Biochemist: What surface does this 66-residue minibinder cover on its target, a pyridoxamine 5'-phosphate oxidase N-terminal domain-containing protein from the Patescibacteria group?

Target: MSASHVNHKYMKIDVHIEKFILSADSKALATYGKNLNVVPVSSVKVVNGNIWLINYFMDKTLTNILINQSVAFVCWKKMMGYQIKGTAEYKTEGEDFNNAIEWIKEILPERVVKGLVILIPEEIHDIAPAKDTLKEFQASGN

Starting binder: NNPNEYSEEEMAEQSEAMLAEARRLFPPGSEPMRLVEELIRRGREAGPKFFGGYAAQAPAVLALFS

Predicted starting complex, target first:
Amino acid sequence: MSASHVNHKYMKIDVHIEKFILSADSKALATYGKNLNVVPVSSVKVVNGNIWLINYFMDKTLTNILINQSVAFVCWKKMMGYQIKGTAEYKTEGEDFNNAIEWIKEILPERVVKGLVILIPEEIHDIAPAKDTLKEFQASGN
Amino acid sequence: NNPNEYSEEEMAEQSEAMLAEARRLFPPGSEPMRLVEELIRRGREAGPKFFGGYAAQAPAVLALFS
Repeated sequence: MSASHVNHKYMKIDVHIEKFILSADSKALATYGKNLNVVPVSSVKVVNGNIWLINYFMDKTLTNILINQSVAFVCWKKMMGYQIKGTAEYKTEGEDFNNAIEWIKEILPERVVKGLVILIPEEIHDIAPAKDTLKEFQASGN
Repeated sequence: NNPNEYSEEEMAEQSEAMLAEARRLFPPGSEPMRLVEELIRRGREAGPKFFGGYAAQAPAVLALFS
């Protein structure tokens, strides 16, 4: 299906979800190439509707992405969170990569950026529990 | 008190919810089932402060296959 010139423009990351991604204390990326792998991730931000994840120490995760670009990202804060599925691209050069280098230089200058993973979102799911807490959450959506 | 710190009841409730979902998705003994079980076990062992860090990895595994 997918037209070759589209996709990341048709994104669904609302501002409140973006804020949650930035503020969540737990974030993880799951990948499946030769084997299933999941790792915590720390340097994450949203740029033009896509999710940037910095490769500091990825090994199996990167190998998986190169085999199978379909990935799942989760950001979580207690029982609140979002699951974001999509296609991952990996960059070690170019404008986005250079921008990622500058970003990390300003916030974590001692870290060495090996590459940039760009997650293009395709599905976003709310993973908060369905019980009493969610009913009150809907009411407070002002 | 700390919004990121889990109580014993919260850890148990989250663990049960994630395991229940994993059992719906994955056969017993399968690779993803074993990984979810291991992530939850490590989270419980890590305790109230660090449960969330381990627990968040389990939902990513669930999302990948759902």

Structural biologist: Mainly a face of beta strands, including target Ala28, Leu36, Val38, Val74 and Trp76, plus a loop carrying Lys78 and Met79. The binder's third helix covers the strands, and its N-terminal region meets the loop. All structures and binding effects here are predicted, not measured.

Biochemist: Call the best design so far the baseline. How does a candidate with binder swaps Glu10 to Ala and Gln57 to Leu rank against it?

Structural biologist: Far below, by prediction. Glu10 forms a salt bridge with target Lys78, and Gln57 rests on target Ala28 and Val38. The candidate cannot be placed reliably, and neither swap can be singled out.

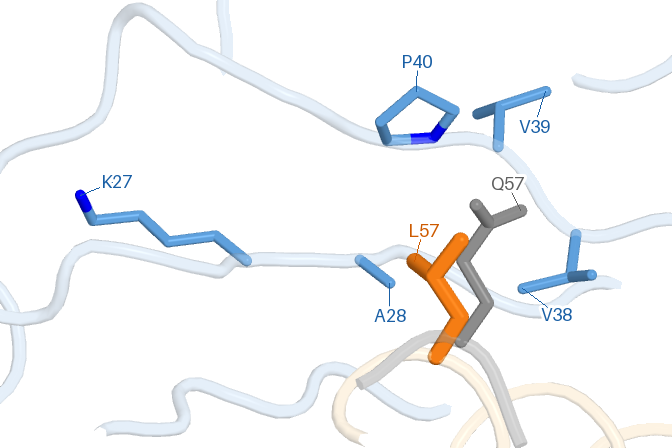
Gln57 to Leu, overlaid on the earlier pose, with the old side chain gray, the new orange, and target residues including Ala28 and Val38 blue. Throughout, dashed lines are the polar contacts of just the one model drawn; the text counts only contacts that most of the models share.

Biochemist: Is Ala60 to Ser likely to hurt the interaction?

Structural biologist: Yes, the predicted harm is large. Ala60 sits against target Ala28 and Val74. No dependable pose emerges with serine, perhaps because its hydroxyl is costly to bury among nonpolar groups.

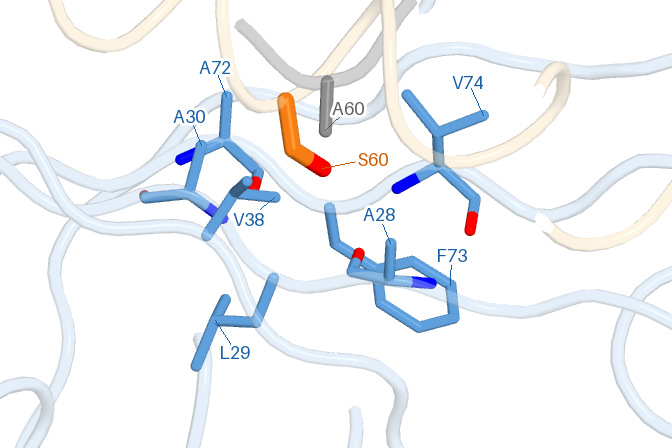
Ala60 to Ser, overlaid on the earlier pose, near target Ala28 and Val74.

Biochemist: Which direction does binding move with Tyr6 to Thr?

Structural biologist: Sharply downward in the prediction. Tyr6 hydrogen-bonds to target Trp76 and the Lys78 backbone, and lies against that lysine. The new placement is uncertain, but threonine may be too short to cover the loop.

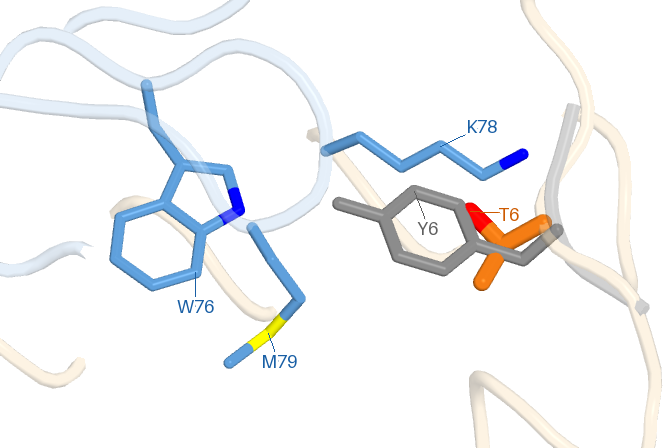
Tyr6 to Thr, overlaid on the earlier pose, near target Trp76, Lys78 and Met79.

Biochemist: Is Ala56 to Leu a help, a hindrance or neither?

Structural biologist: A major predicted hindrance. Ala56 lies against target Ser26. Leucine yields no trustworthy arrangement, possibly because the helix runs too close to the strand for extra bulk.

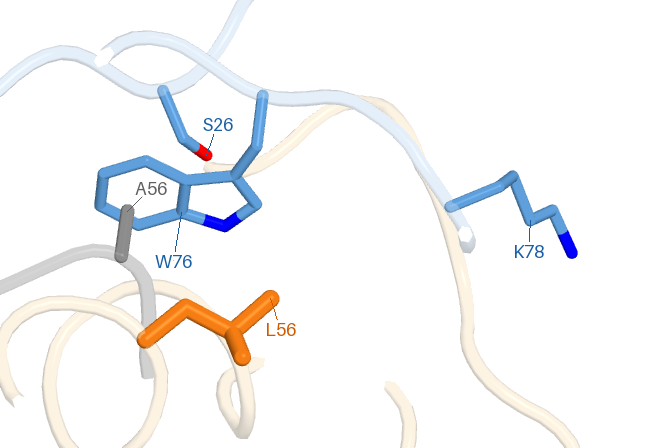
Ala56 to Leu, with target Ser26, Trp76 and Lys78.

Biochemist: Suppose I claim Gln14 to Phe makes a better binder. Do you agree?

Structural biologist: I agree: it is predicted to bind far better, and becomes the baseline. Both residues touch target Trp76 and Met79, but the ring plausibly fits that nonpolar patch better. Binder Glu13 also gains contact with target Met79, and binder Pro32 with target Leu36, although hydrogen bonds to target Trp76 and Ser26 are lost.

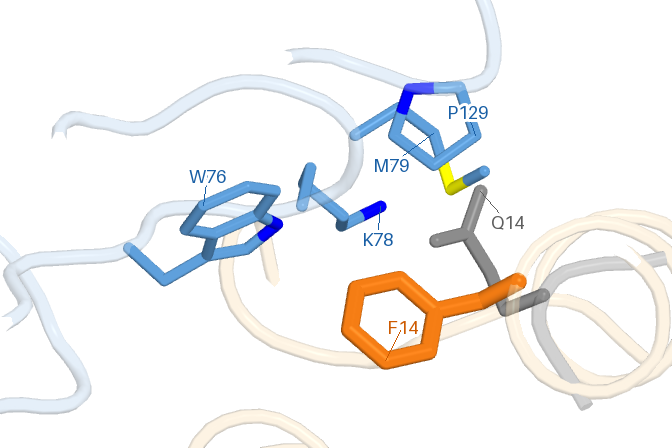
Gln14 to Phe, with target Trp76 and Met79.

Biochemist: Does Glu10 to Ala alone make the binder less sticky?

Structural biologist: Yes, much less, as computed. Alanine cannot reproduce glutamate's packing or charge pairing with target Lys78, and the binder finds no convincing position.

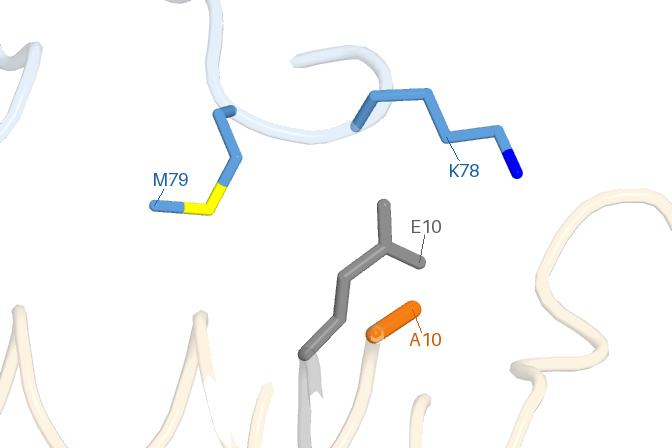
Glu10 to Ala, with target Lys78 and Met79.

Biochemist: Where does Pro32 to Ser with Ser66 to Glu rank?

Structural biologist: Far below the baseline in predicted binding. Pro32 touches target Leu36, while Ser66 has a backbone hydrogen bond with target Lys85. With two swaps and no reliable structure, the cause stays open.

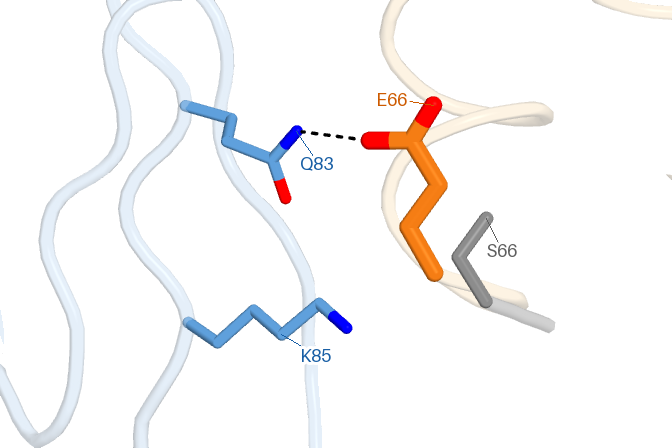
Ser66 to Glu, with target Gln83 and Lys85.

Biochemist: Would Glu10 to Tyr hurt?

Structural biologist: Yes, it is expected to hurt badly. Tyrosine hydrogen-bonds to the target's Lys78 backbone and touches Met79, but the salt bridge goes, and binder Glu13 and Phe14 lose contact with Met79. The ring may gain its contacts at its neighbours' expense.

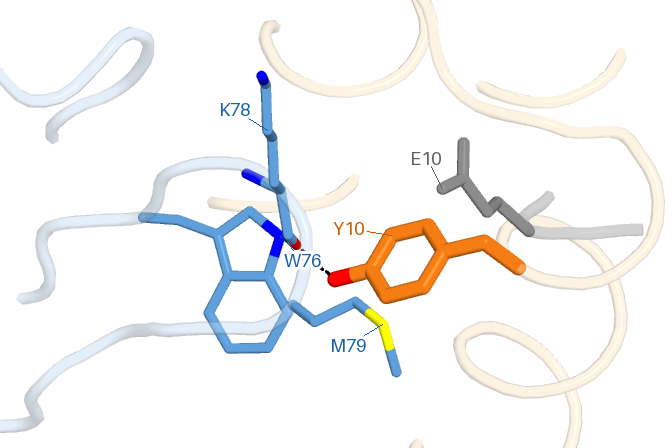
Glu10 to Tyr, with target Trp76, Lys78 and Met79.

Biochemist: Which way does binding go with Glu10 to Asp plus Leu64 to Val?

Structural biologist: Steeply downward, as modelled. Glu10 reaches target Lys78, and Leu64 nestles among target Ala30, Thr31, Tyr32, Val71 and Ala72. Both swaps keep the chemistry but shorten the reach, so either could matter; the pose is unresolved.

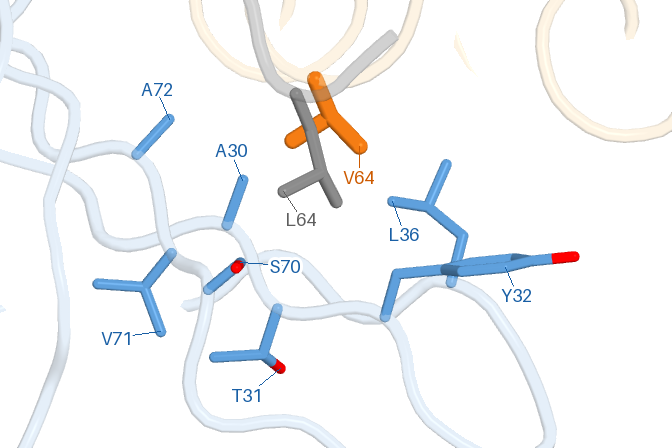
Leu64 to Val, with target Ala30, Tyr32 and Ala72.

Biochemist: What is your verdict on Glu31 to Arg?

Structural biologist: A large hindrance, by prediction. Glu31 leans on target Leu36 and hydrogen-bonds to its backbone. Arginine gives no credible placement, perhaps because it replaces a hydrogen-bond acceptor with a longer, positive donor.

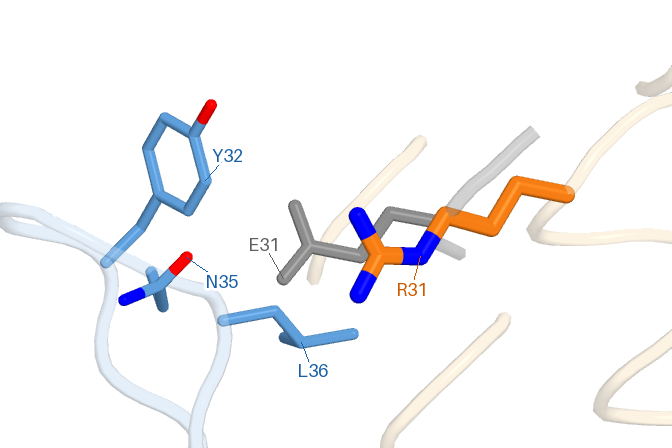
Glu31 to Arg, with target Tyr32, Asn35 and Leu36.

Biochemist: Agree or disagree: Phe14 to Met beats the baseline?

Structural biologist: Disagree; predicted binding is far worse. Methionine still touches target Trp76 and Met79, and binder Pro59 even gains target Val74, so the contacts don't explain it. Being nonpolar is apparently not enough here.

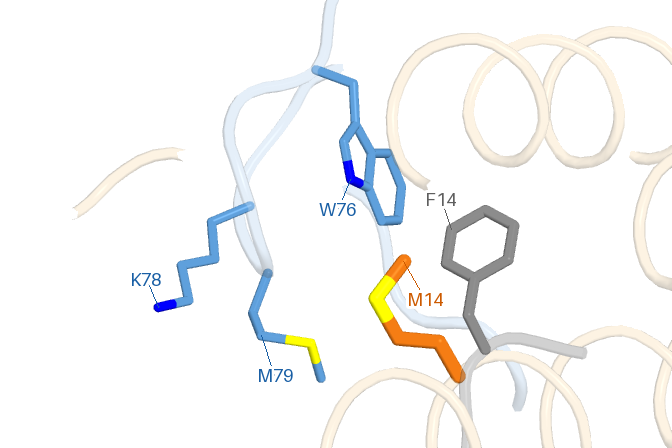
Phe14 to Met, with target Trp76 and Met79.

Biochemist: Is the binder less sticky with Pro59 to Leu?

Structural biologist: No, it is modelled as stickier, and this becomes the baseline. Leucine keeps proline's contact with target Trp76 and backbone hydrogen bond with target Gln83, and adds target Val74. It probably fills this hydrophobic surface more fully. Binder Tyr6 meanwhile regains its hydrogen bond to Trp76 but loses the one to Lys78.

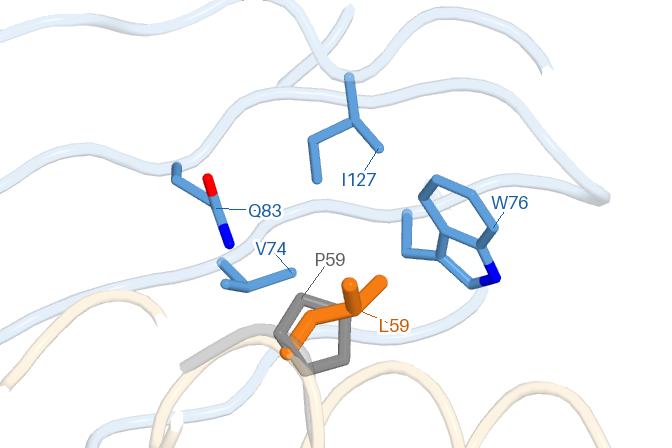
Pro59 to Leu, with target Val74, Trp76 and Gln83.

Biochemist: How does Tyr6 to Leu rank?

Structural biologist: About level in predicted binding, so the baseline stays. Leucine loses the hydrogen bond to target Trp76 but still covers target Lys78 and Met79. Given threonine's result, sufficient packing may matter more than that bond. Binder Glu10 also loses its salt bridge, suggesting that pairing isn't always essential.

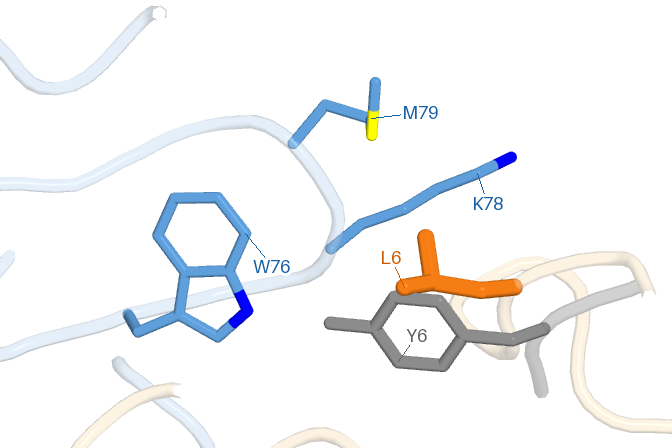
Tyr6 to Leu, with target Trp76, Lys78 and Met79.

Biochemist: Is Ile40 to Val likely to do harm?

Structural biologist: No, the computed interaction stays about the same, and the swap isn't kept. Neither residue at this second-helix position makes lasting contact with the target.

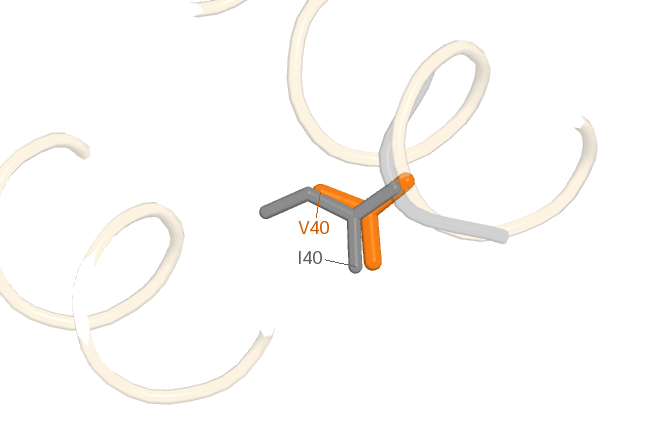
Ile40 to Val, with no target residue near enough to draw.

Biochemist: On the present baseline, which way does Ala56 to Leu move binding?

Structural biologist: Far downward again, by prediction. Ala56 now touches both Ser26 and Trp76 of the target. Leucine leaves the pose uncertain, as before, which fits a cramped site.

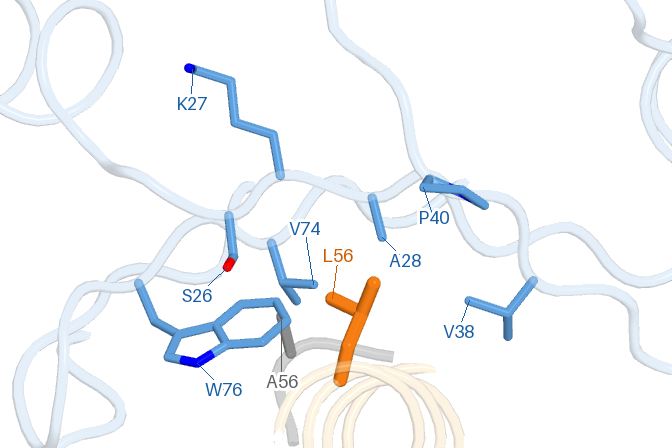
Ala56 to Leu, with target Ser26, Ala28 and Trp76.

Biochemist: Do Phe14 to Leu and Pro32 to Gln together help, hinder or neither?

Structural biologist: They are predicted to help, and both enter the baseline. Leu14 retains target Trp76 and Met79 and adds Pro129. Gln32 settles against target Leu36, which proline by now only grazes. Better fit at either site could be responsible.

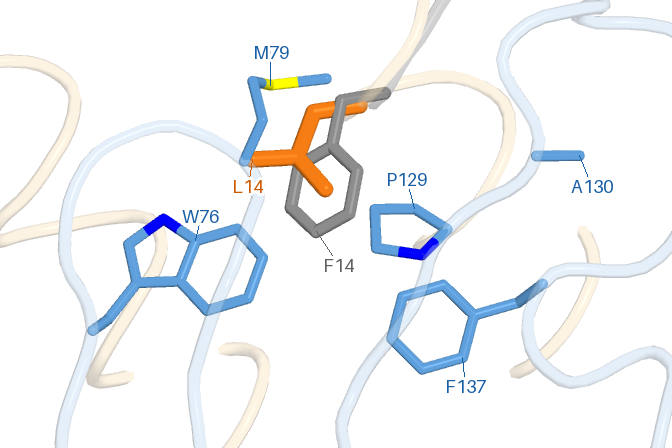
Phe14 to Leu, with target Trp76, Met79 and Pro129.

Biochemist: Suppose I claim Tyr6 to Leu with Val61 to Met binds better. Do you agree?

Structural biologist: I disagree; it is expected to bind far worse. Leu6 keeps the loop contacts without the hydrogen bond to target Trp76, and Met61 adds target Leu36 to valine's contact with Val38. However, binder Glu31 loses its hold on Leu36, and binder Leu14 loses target Pro129. Methionine may crowd Glu31, but it isn't tested alone, and Leu6 is neutral only as judged on an earlier baseline.

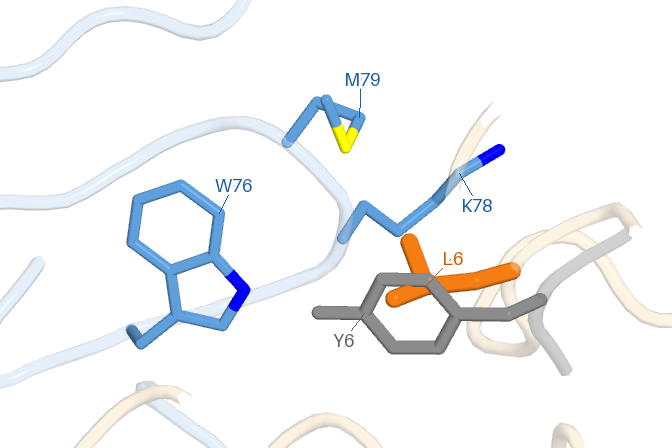
Tyr6 to Leu, with target Trp76, Lys78 and Met79.

Biochemist: Does Leu59 to Tyr make the binder less sticky?

Structural biologist: No, about equally sticky as modelled, so leucine stays. Both cover target Val74, Trp76 and Ile127. Tyrosine loses target Phe137 and restores a backbone hydrogen bond with target Gln83. This site seems to have room for either.

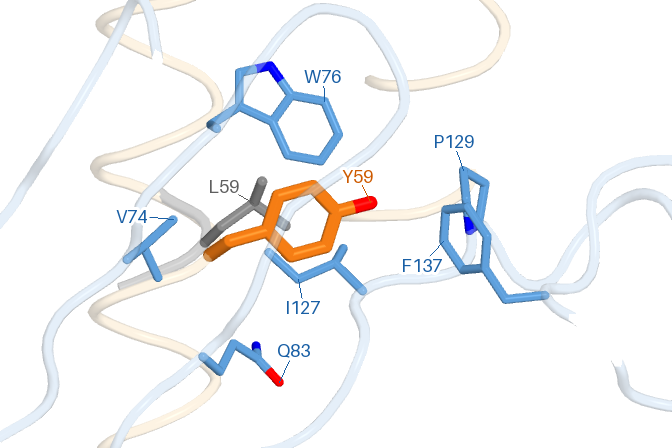
Leu59 to Tyr, with target Val74, Trp76, Ile127 and Phe137.

Biochemist: Which design comes out best overall?

Structural biologist: The one carrying Leu14, Gln32 and Leu59. It is predicted to bind far better than the start, with a confidently modelled interface.

Final binder: NNPNEYSEEEMAELSEAMLAEARRLFPPGSEQMRLVEELIRRGREAGPKFFGGYAAQALAVLALFS

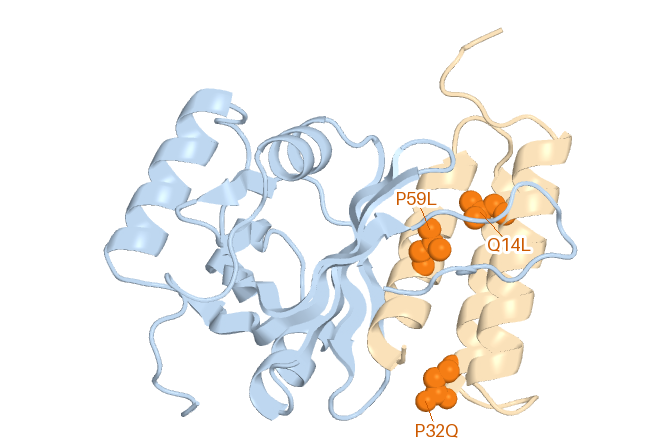
The final complex, with the target pale blue, the binder pale orange, and side chains that differ from the start as orange spheres.

Biochemist: So what does this target want from a binder?

Structural biologist: The predictions favor a third helix lying close against the strands, with small alanines at binder positions 56 and 60, and a larger leucine or tyrosine at 59 over target Val74 and Trp76. Binder Val61 and Leu64 extend that nonpolar face, though neither is tested alone.

Around target Trp76, Lys78 and Met79, they favor tyrosine or leucine at binder position 6, glutamate at 10, and phenylalanine at 14, or leucine there together with Gln32. Binder position 31 is better served by glutamate, which bonds to the target's Leu36 backbone.

In the binder, they argue against bulk at 56, a hydroxyl at 60, threonine at 6, alanine or tyrosine at 10, methionine or glutamine at 14, and arginine at 31.